# Redesigning a minibinder against a Clostridiaceae thioredoxin family protein

The target was a thioredoxin family protein from Clostridiaceae.

Target sequence: MNIQALFKKGLSFMDFVNKDKDTYKEKTLEVYNNIVVDEALEKEIKKVNQLTNVLVFAEIWCPDCMINVPALQKIADINPNFIISIVSREGNEIFMDNYKVNGKPKIPTFVIMDKDFYTLGAFIEQPQVLKEIEAKGKQVEIIVAKRKYRKGEYAIETIKEVLNIVKK

Starting minibinder: NFVAFLLRLFDTPNPDEIVRQLRAMSNDELDRQMDELVRAYRAVEARGRDGEREEAALLALLFIAFAIWAGGDDDEEFEYYYSYYEQF

Co-folded model of the target and the binder:
Amino acid sequence: MNIQALFKKGLSFMDFVNKDKDTYKEKTLEVYNNIVVDEALEKEIKKVNQLTNVLVFAEIWCPDCMINVPALQKIADINPNFIISIVSREGNEIFMDNYKVNGKPKIPTFVIMDKDFYTLGAFIEQPQVLKEIEAKGKQVEIIVAKRKYRKGEYAIETIKEVLNIVKK
Amino acid sequence: NFVAFLLRLFDTPNPDEIVRQLRAMSNDELDRQMDELVRAYRAVEARGRDGEREEAALLALLFIAFAIWAGGDDDEEFEYYYSYYEQF
Repeated sequence: MNIQALFKKGLSFMDFVNKDKDTYKEKTLEVYNNIVVDEALEKEIKKVNQLTNVLVFAEIWCPDCMINVPALQKIADINPNFIISIVSREGNEIFMDNYKVNGKPKIPTFVIMDKDFYTLGAFIEQPQVLKEIEAKGKQVEIIVAKRKYRKGEYAIETIKEVLNIVKK
Repeated sequence: NFVAFLLRLFDTPNPDEIVRQLRAMSNDELDRQMDELVRAYRAVEARGRDGEREEAALLALLFIAFAIWAGGDDDEEFEYYYSYYEQF
């Protein structure tokens, strides 16, 4: 099975969250509902006039997925050129070989592709602003940033990062 | 205040009681207490060398609180932050 065939088998955002049998759906939808895309960023999202296929490796129980998958969905809500398909990591690790971090298939992973399913880039696990703080910050600053991230305060940075991948 | 209470517990090497107190809080209450811990940490940090022991205690308390707030019973993450506390 190739990546295009896997993409066709994936779930929409709402089908993904509705599979939850626990409380993870509520957290995910809270993050989604609290993301505010201002007029300037909305305009930048709408400028993308090319079909963009985004394959998402995610698990509903994953805290990083609860933040970043809703952020990606906000893009698709604003611009229908973004087509999102969500598959589990479990059973699909072989499709993540090119996106591993230290030999590990991190989630969420967004494989961002053009209309022909050629890779434009990937978003892996967490936004770069958080990765930089974790690499260089003092321990208190790392905890403060992680708290902000878990509250969804960096979801806008995820949106910007996805747009930058598409815009080149 | 509760930060002062936690600092007294920290000084009486009773880590199980600290964890018990923090786990009794709702996530909203724990989130608010982490704000107070950060504020206390930064106030002590501003005093320089006179506050180094208190600064370290507040950071350890913040680590424990964060581990509980962020993951609850995630054994790997909790053990990491709890081992940091044991260094004091």

All structures and statements about binding here come from computation, not from experimental measurement.

## Step 1: Phe66Ala and Glu77Thr

Phe66Ala and Glu77Thr sharply reduced predicted binding. Phe66, on binder helix 4, had rested against the target's Ile143, Lys146 and Arg147, whereas Glu77, on helix 5, had no stable partner. The variant could not be placed reliably on the target. Losing the ring was the likelier cause, since alanine cannot cover that much surface. The starting design remained the parent sequence.

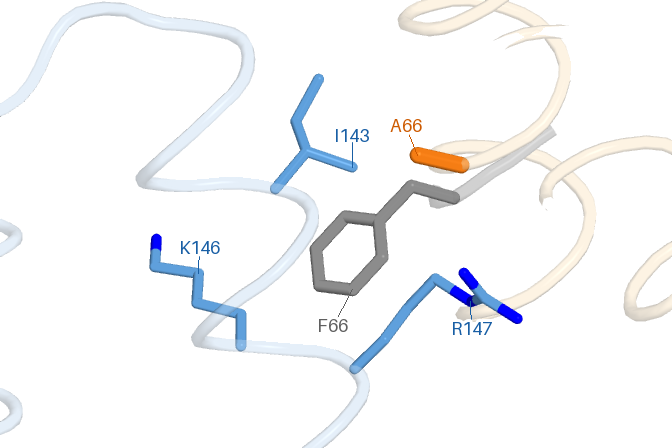
Phe66Ala beside target Ile143, Lys146 and Arg147, with the old side chain gray, the new one orange and target residues blue. Dashes in these pictures mark polar contacts in a single prediction; the text goes by what most predictions agree on, which may be fewer bonds.

## Step 2: Phe66Tyr and Gly72Leu

With Phe66Tyr and Gly72Leu, the design came out ahead in the prediction and became the parent sequence. Tyrosine kept the ring's contacts with target Ile143, Lys146 and Arg147. Leu72, in a binder loop, grazed target Arg150, and binder Val38 picked up target Val140. These modest changes did not reveal which mutation mattered.

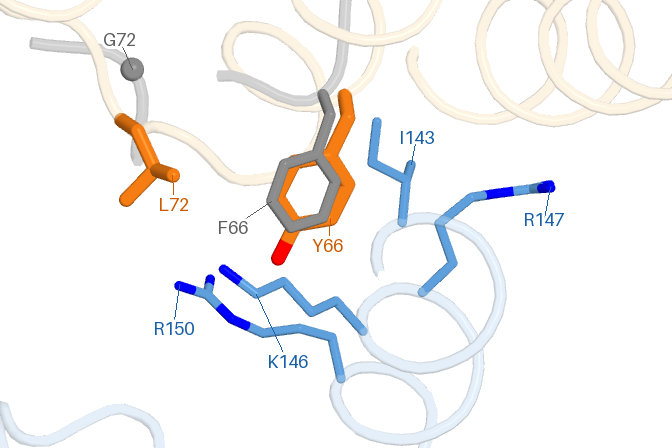
Phe66Tyr and Gly72Leu with target Ile143, Lys146, Arg147 and Arg150.

## Step 3: Asp31Ser, Arg42Tyr, Leu62Tyr and Tyr66Phe

The combination of Asp31Ser, Arg42Tyr, Leu62Tyr and Tyr66Phe ranked far lower and was dropped. No dependable complex emerged. Asp31, on binder helix 3, had formed salt bridges with target Arg147 and Lys151, which neutral serine cannot do. Tyr62 may also have crowded target Ile143, where leucine had fitted. Arg42 had only brushed target Val144, and Phe66 simply restored the original ring.

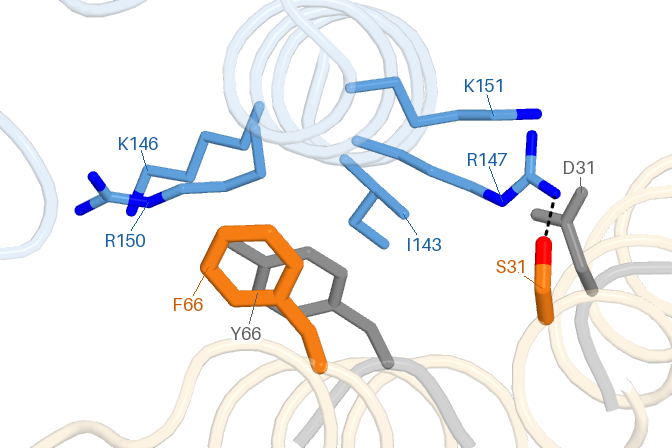
Tyr66Phe and Asp31Ser with target Ile143, Lys146, Arg147, Arg150 and Lys151.

## Step 4: Tyr41Phe, Leu59Ala, Leu62Lys and Leu72Asn

Predicted binding fell steeply with Tyr41Phe, Leu59Ala, Leu62Lys and Leu72Asn, and the parent sequence stood. Binder Tyr41, Leu59 and Leu62 had together covered the target's Gln139, Val140 and Ile143. The variant's position was uncertain, but shrinking one leucine and putting a charge in place of the other plausibly spoiled this largely nonpolar contact.

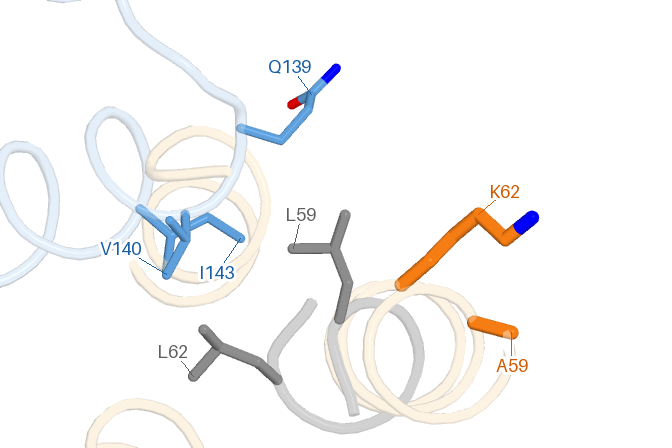
Leu62Lys and Leu59Ala, laid onto the parent's pose, near target Gln139, Val140 and Ile143.

## Step 5: Ile64Met and Tyr66Phe

Ile64Met and Tyr66Phe left predicted binding essentially unchanged, so neither was kept. Binder residue 64 had no lasting target contact in either form, and Phe66 met the same target residues as tyrosine. A new hydrogen bond from binder Tyr81 to target Gln139 brought no evident benefit. The ring at 66 therefore seemed to matter more than its hydroxyl.

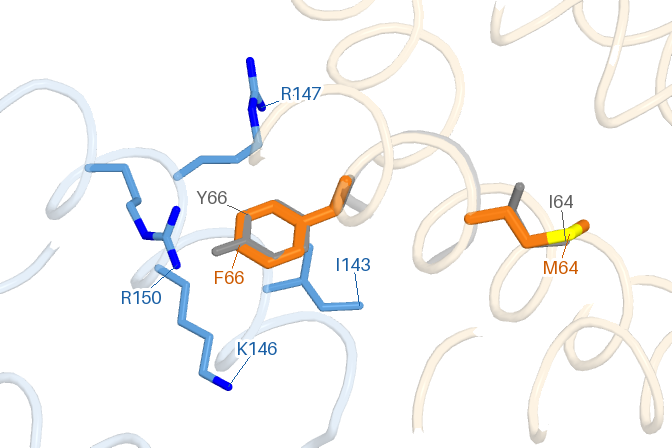
Tyr66Phe and Ile64Met with target Ile143, Lys146, Arg147 and Arg150.

## Step 6: Arg42Met, Phe63Leu and Trp69Thr

The variant carrying Arg42Met, Phe63Leu and Trp69Thr finished far behind in the prediction and was discarded. It had no convincing binding mode. On binder helix 4, Phe63 had touched target Ile143, while Trp69 had lain against Arg147, Arg150 and Lys151. A broad indole suits such long, positively charged side chains, making its replacement a reasonable suspect, though not an isolated one.

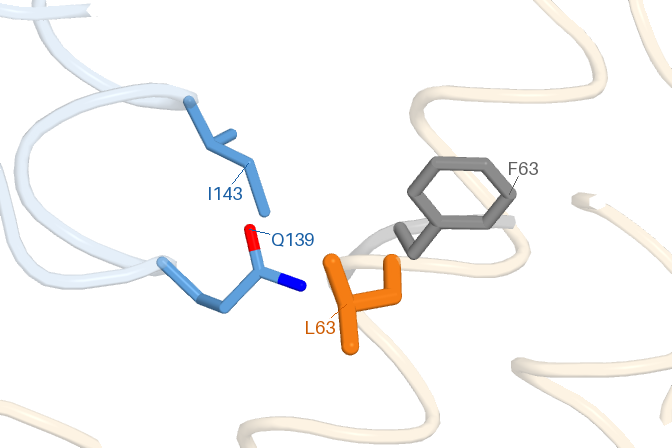
Phe63Leu near target Gln139 and Ile143.

## Step 7: Leu59Thr, Ala65Val and Tyr85Arg

Leu59Thr, Ala65Val and Tyr85Arg improved predicted binding, and all were carried forward. Thr59 held on to target Val140 but gave up Gln139; binder residues 65 and 85 had no regular target contact before or after. Elsewhere in the binder, Leu62 took over from Val38 against Val140, Tyr80 reached Gln139, and Glu77 formed a salt bridge with target Lys146. The gain may have come from this resettling of the interface.

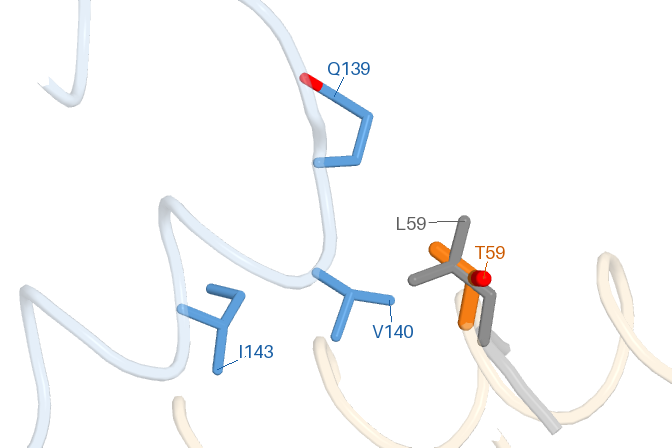
Leu59Thr with target Gln139, Val140 and Ile143.

## Step 8: Ala4Asp, Pro13Gly, Ala40Glu and Phe63Gly

Adding Ala4Asp, Pro13Gly, Ala40Glu and Phe63Gly gave a design that ranked higher and became the parent sequence. Of these positions, only 63 had engaged the target, its ring lying against Gln139 and Ile143. Glycine scarcely reached Ile143, but binder Tyr80 now packed there, perhaps using the vacated space, and Thr59 gained Gln139.

The Val38–Val144, Leu62–Val140 and Glu77–Lys146 contacts (binder residue first) were lost, so contacts alone did not explain the gain. The added acids might have complemented the basic site from a distance. Evidently Phe63 was dispensable in this background.

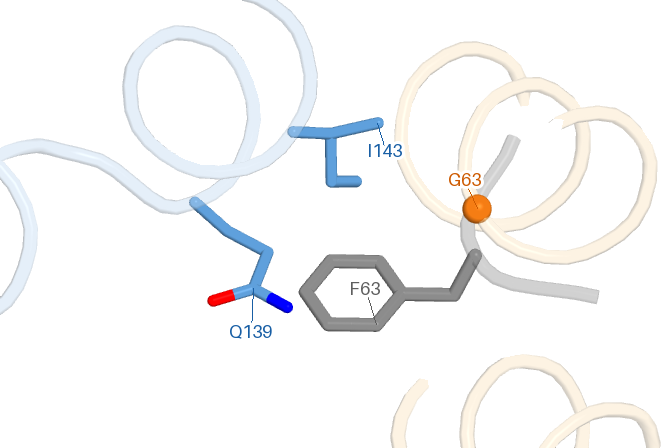
Phe63Gly beside target Gln139 and Ile143.

## Step 9: Glu45Tyr, Leu62Ile, Leu72Asn and Tyr80Phe

Glu45Tyr, Leu62Ile, Leu72Asn and Tyr80Phe reduced predicted binding and were not retained. Tyr45, on binder helix 3, replaced a salt bridge to target Lys138 with a hydrogen bond. The parent's salt bridge between binder Arg42 and target Glu141 also vanished, as did Tyr66's contact with target Arg150. Ile62 and Phe80 added packing on target Val140 and Gln139, respectively, which apparently did not compensate.

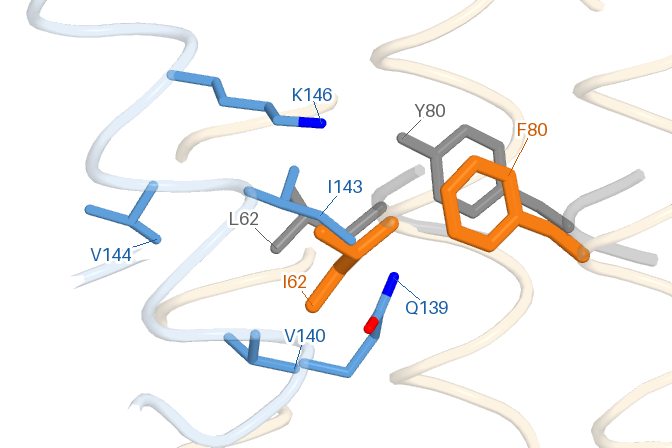
Leu62Ile and Tyr80Phe with target Gln139, Val140, Ile143, Val144 and Lys146.

## Step 10: Tyr41Met, Leu62Arg and Leu72Phe

Tyr41Met, Leu62Arg and Leu72Phe put the design far behind in the prediction, leaving the parent sequence in place. The model found no trustworthy arrangement of the two chains. Met41 removed the ring that had covered target Val140, and Arg62, like the lysine in step 4, brought positive charge to nonpolar Ile143 on an already basic helix. Either could have been damaging.

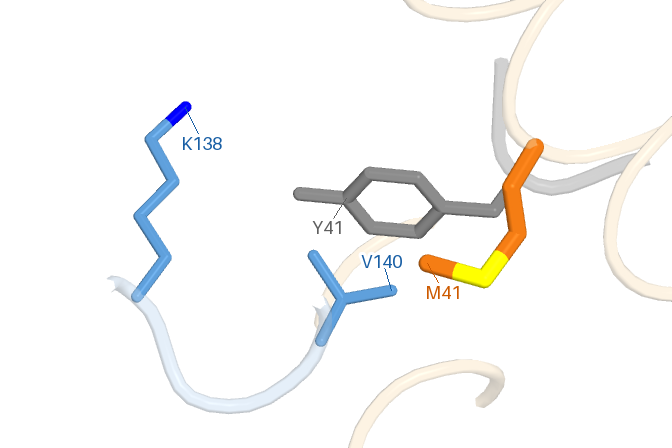
Tyr41Met, superposed on the parent's pose, near target Lys138 and Val140.

## Step 11: Asp31Glu, Leu62Phe and Tyr66Ile

A large drop in predicted binding followed Asp31Glu, Leu62Phe and Tyr66Ile, which were rejected. No reliable pose remained to inspect. Glu31 preserved the charge, but branched isoleucine was probably a poor substitute for the flat ring spanning target Ile143, Lys146, Arg147 and Arg150. Phe62 added bulk one helical turn away.

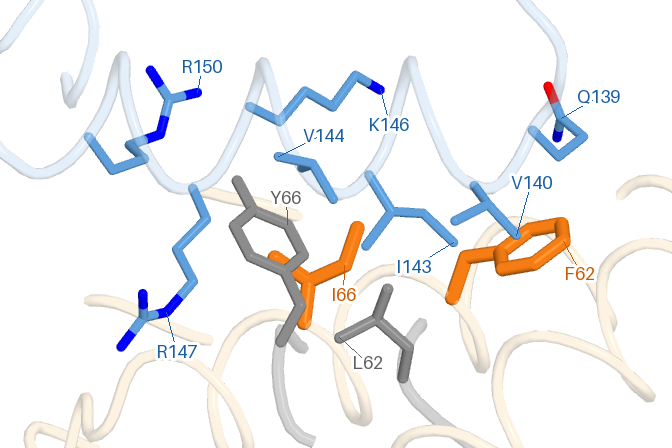
Tyr66Ile and Leu62Phe with target residues including Val140, Ile143, Lys146, Arg147 and Arg150.

## Step 12: Asp35Glu, Val38Phe, Tyr66Arg and Ala70Val

Asp35Glu, Val38Phe, Tyr66Arg and Ala70Val together ranked much lower and were set aside. The complex was too uncertain to assign contacts. In the parent, binder Asp35 had paired with target Arg147, Val38 had skimmed Val144, and Ala70 had made a backbone hydrogen bond to Arg150. All three grew, while Arg66 risked repulsion from the basic residues that tyrosine had covered.

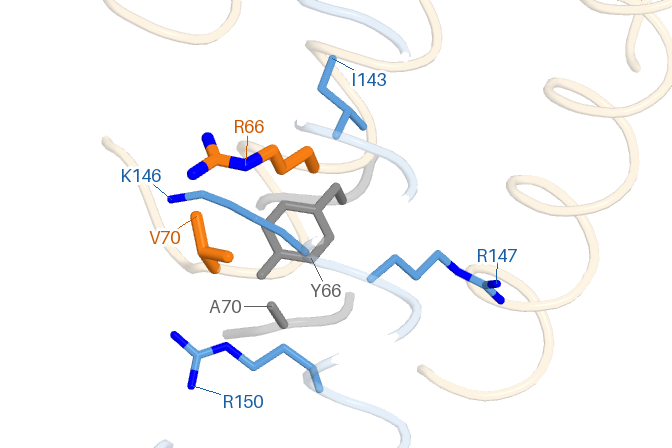
Tyr66Arg and Ala70Val with target Ile143, Lys146, Arg147 and Arg150.

## Step 13: Asp31Glu, Thr59Asn, Leu62Ile and Trp69Ala

With Asp31Glu, Thr59Asn, Leu62Ile and Trp69Ala, predicted binding was greatly reduced, and the parent sequence was kept. Glu31 still paired with target Arg147 and Lys151 but lost the backbone hydrogen bond to Arg147. Asn59 traded target Val140 for hydrogen bonds to Gln139, while Ile62 picked up Val140.

Ala69 lost all the tryptophan's contacts. Nearby, binder Tyr66 let go of Arg147 and Arg150, and Ala70 lost its hydrogen bond, suggesting that the indole had helped seat this end of helix 4.

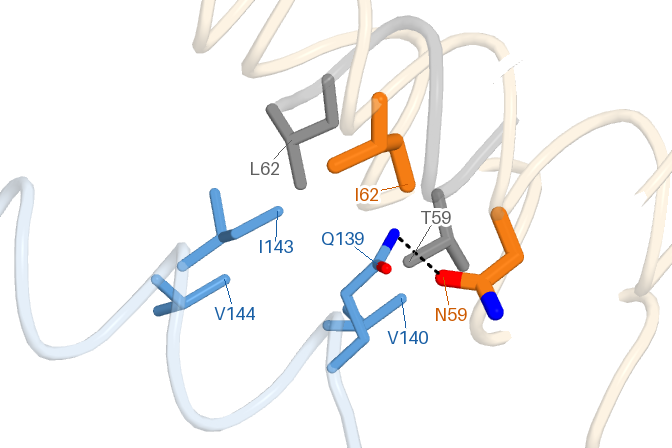
Thr59Asn and Leu62Ile with target Gln139, Val140, Ile143 and Val144.

## Step 14: Met34Ser and Ala70Val

The pair Met34Ser and Ala70Val came out far behind in the prediction and went no further. Ser34, on binder helix 3, still touched target Arg147 and added a hydrogen bond to it. Val70 leaned on target Arg150 but lost alanine's backbone hydrogen bond, and the binder's Arg42 and Tyr66 parted from target Glu141 and Arg150, respectively. Valine may have blocked a close approach, or methionine's longer nonpolar chain may have been missed.

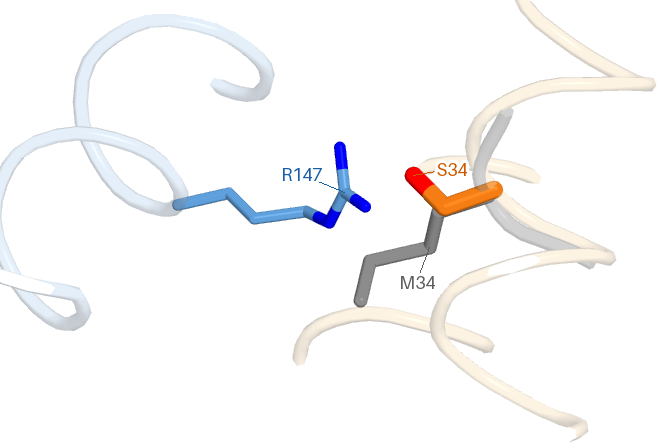
Met34Ser beside target Arg147.

## Step 15: Leu62Asn and Tyr66Arg

Leu62Asn and Tyr66Arg ranked far below the parent sequence and were abandoned. The binder could not be positioned with confidence. Both original side chains had covered target Ile143, so a polar amide and a positive charge probably left that hydrophobic residue without a suitable partner.

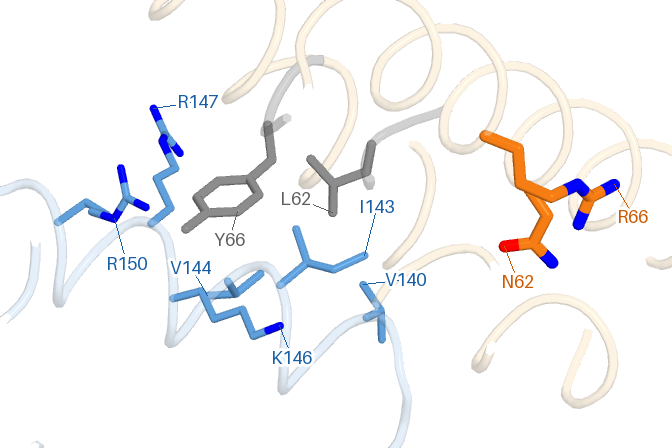
Tyr66Arg and Leu62Asn, overlaid on the parent's pose, near target residues including Ile143, Lys146, Arg147 and Arg150.

## Step 16: Asp31Ser, Ala70Met and Leu72Asp

Predicted binding was much weaker after Asp31Ser, Ala70Met and Leu72Asp, so the parent sequence stayed. Ser31 hydrogen-bonded to target Arg147, but the salt bridges to Arg147 and Lys151 were gone. Met70, like valine, touched target Arg150 without the backbone hydrogen bond. Asp72 found no steady partner despite the nearby arginine, and binder Tyr80 left target Ile143. The lost polar anchors offered a plausible explanation.

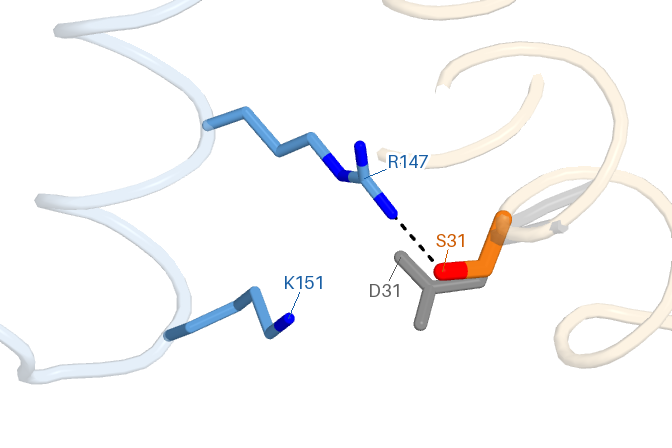
Asp31Ser with target Arg147 and Lys151.

## Step 17: Asp31Gln, Tyr66Leu and Ala70Asn

The design with Asp31Gln, Tyr66Leu and Ala70Asn ranked far lower and was not adopted. Its placement on the target was unresolved. The mutations removed a negative charge and an aromatic ring beside target Arg147 and enlarged the residue next to Arg150, so the blame could not be apportioned.

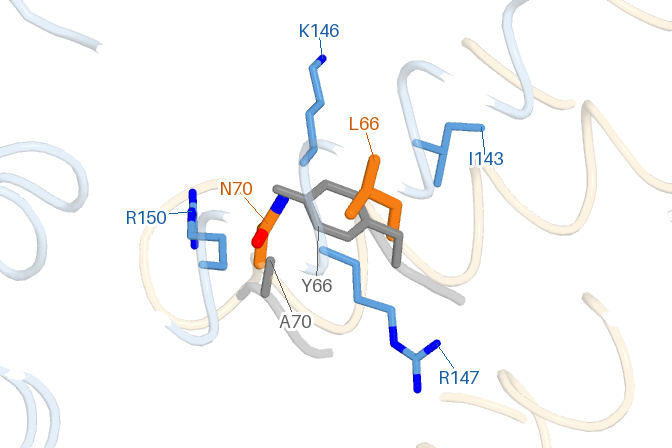
Tyr66Leu and Ala70Asn, mapped onto the parent's pose, near target Ile143, Lys146, Arg147 and Arg150.

## Step 18: Asp31Arg, Glu45Lys and Leu72Met

Asp31Arg, Glu45Lys and Leu72Met severely reduced predicted binding and were not kept. No credible complex was obtained. Binder Asp31 had paired with target Arg147 and Lys151, and Glu45 with Lys138, so the charge reversals probably turned attraction into repulsion at both ends of the site.

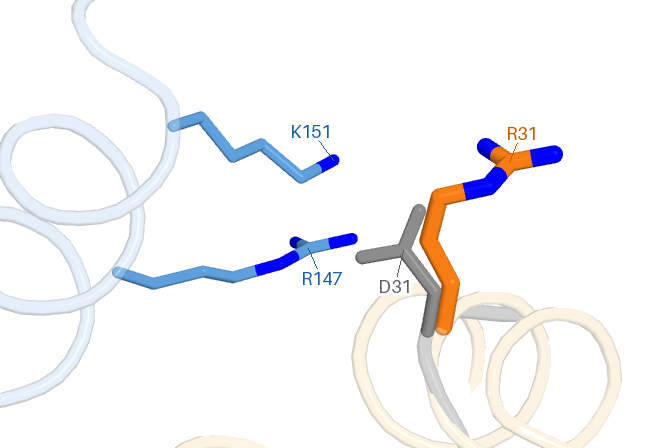
Asp31Arg, laid onto the parent's pose, beside target Arg147 and Lys151.

## The final design

The best design was the one from step 8, which ranked far above the start and had a confidently predicted interface. It carried Ala4Asp, Pro13Gly, Ala40Glu, Leu59Thr, Phe63Gly, Ala65Val, Phe66Tyr, Gly72Leu and Tyr85Arg.

Final sequence: NFVDFLLRLFDTGNPDEIVRQLRAMSNDELDRQMDELVREYRAVEARGRDGEREEAALTALLGIVYAIWAGLDDDEEFEYYYSYREQF

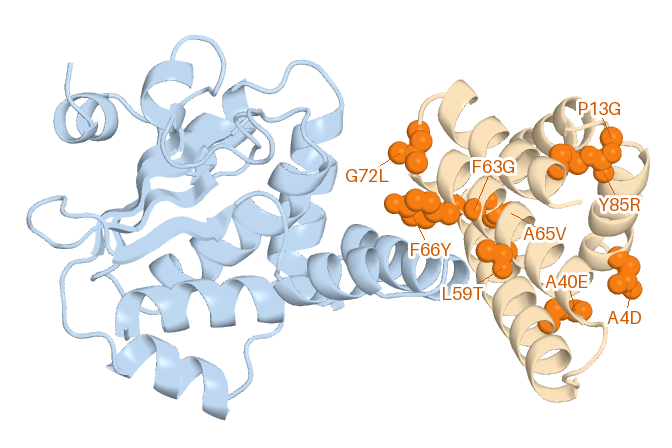
The final complex, with the target pale blue, the binder pale orange and side chains that differ from the start as orange spheres.

## What this target wants from a binder

The site was a mostly helical stretch from Lys138 to Lys151, with nonpolar Val140 and Ile143 amid basic residues. Because mutations came in groups, the preferences at individual positions are inferences.

On binder helix 3, the predictions favored acids facing those bases: Asp31 for Arg147 and Lys151, Asp35 for Arg147, and Glu45 for Lys138. Met34 packed against Arg147, and Arg42 paired with the target's Glu141.

On helix 4, they favored tyrosine or phenylalanine at 66, tryptophan at 69 across Arg147, Arg150 and Lys151, and a small alanine at 70, whose backbone bonded to Arg150. The target's Val140 was covered by binder Tyr41 and Thr59, and its Ile143 by Leu62, Tyr66 and Tyr80. Positions 59 and 63 tolerated smaller residues.

The predictions argued against replacing Asp31, losing the rings at 66 or 69, enlarging Ala70, and putting polar, charged or bulky residues at 62. Positive charge facing the target's lysines and arginines fared badly, and new side-chain hydrogen bonds did not rescue designs that had lost salt bridges or aromatic packing.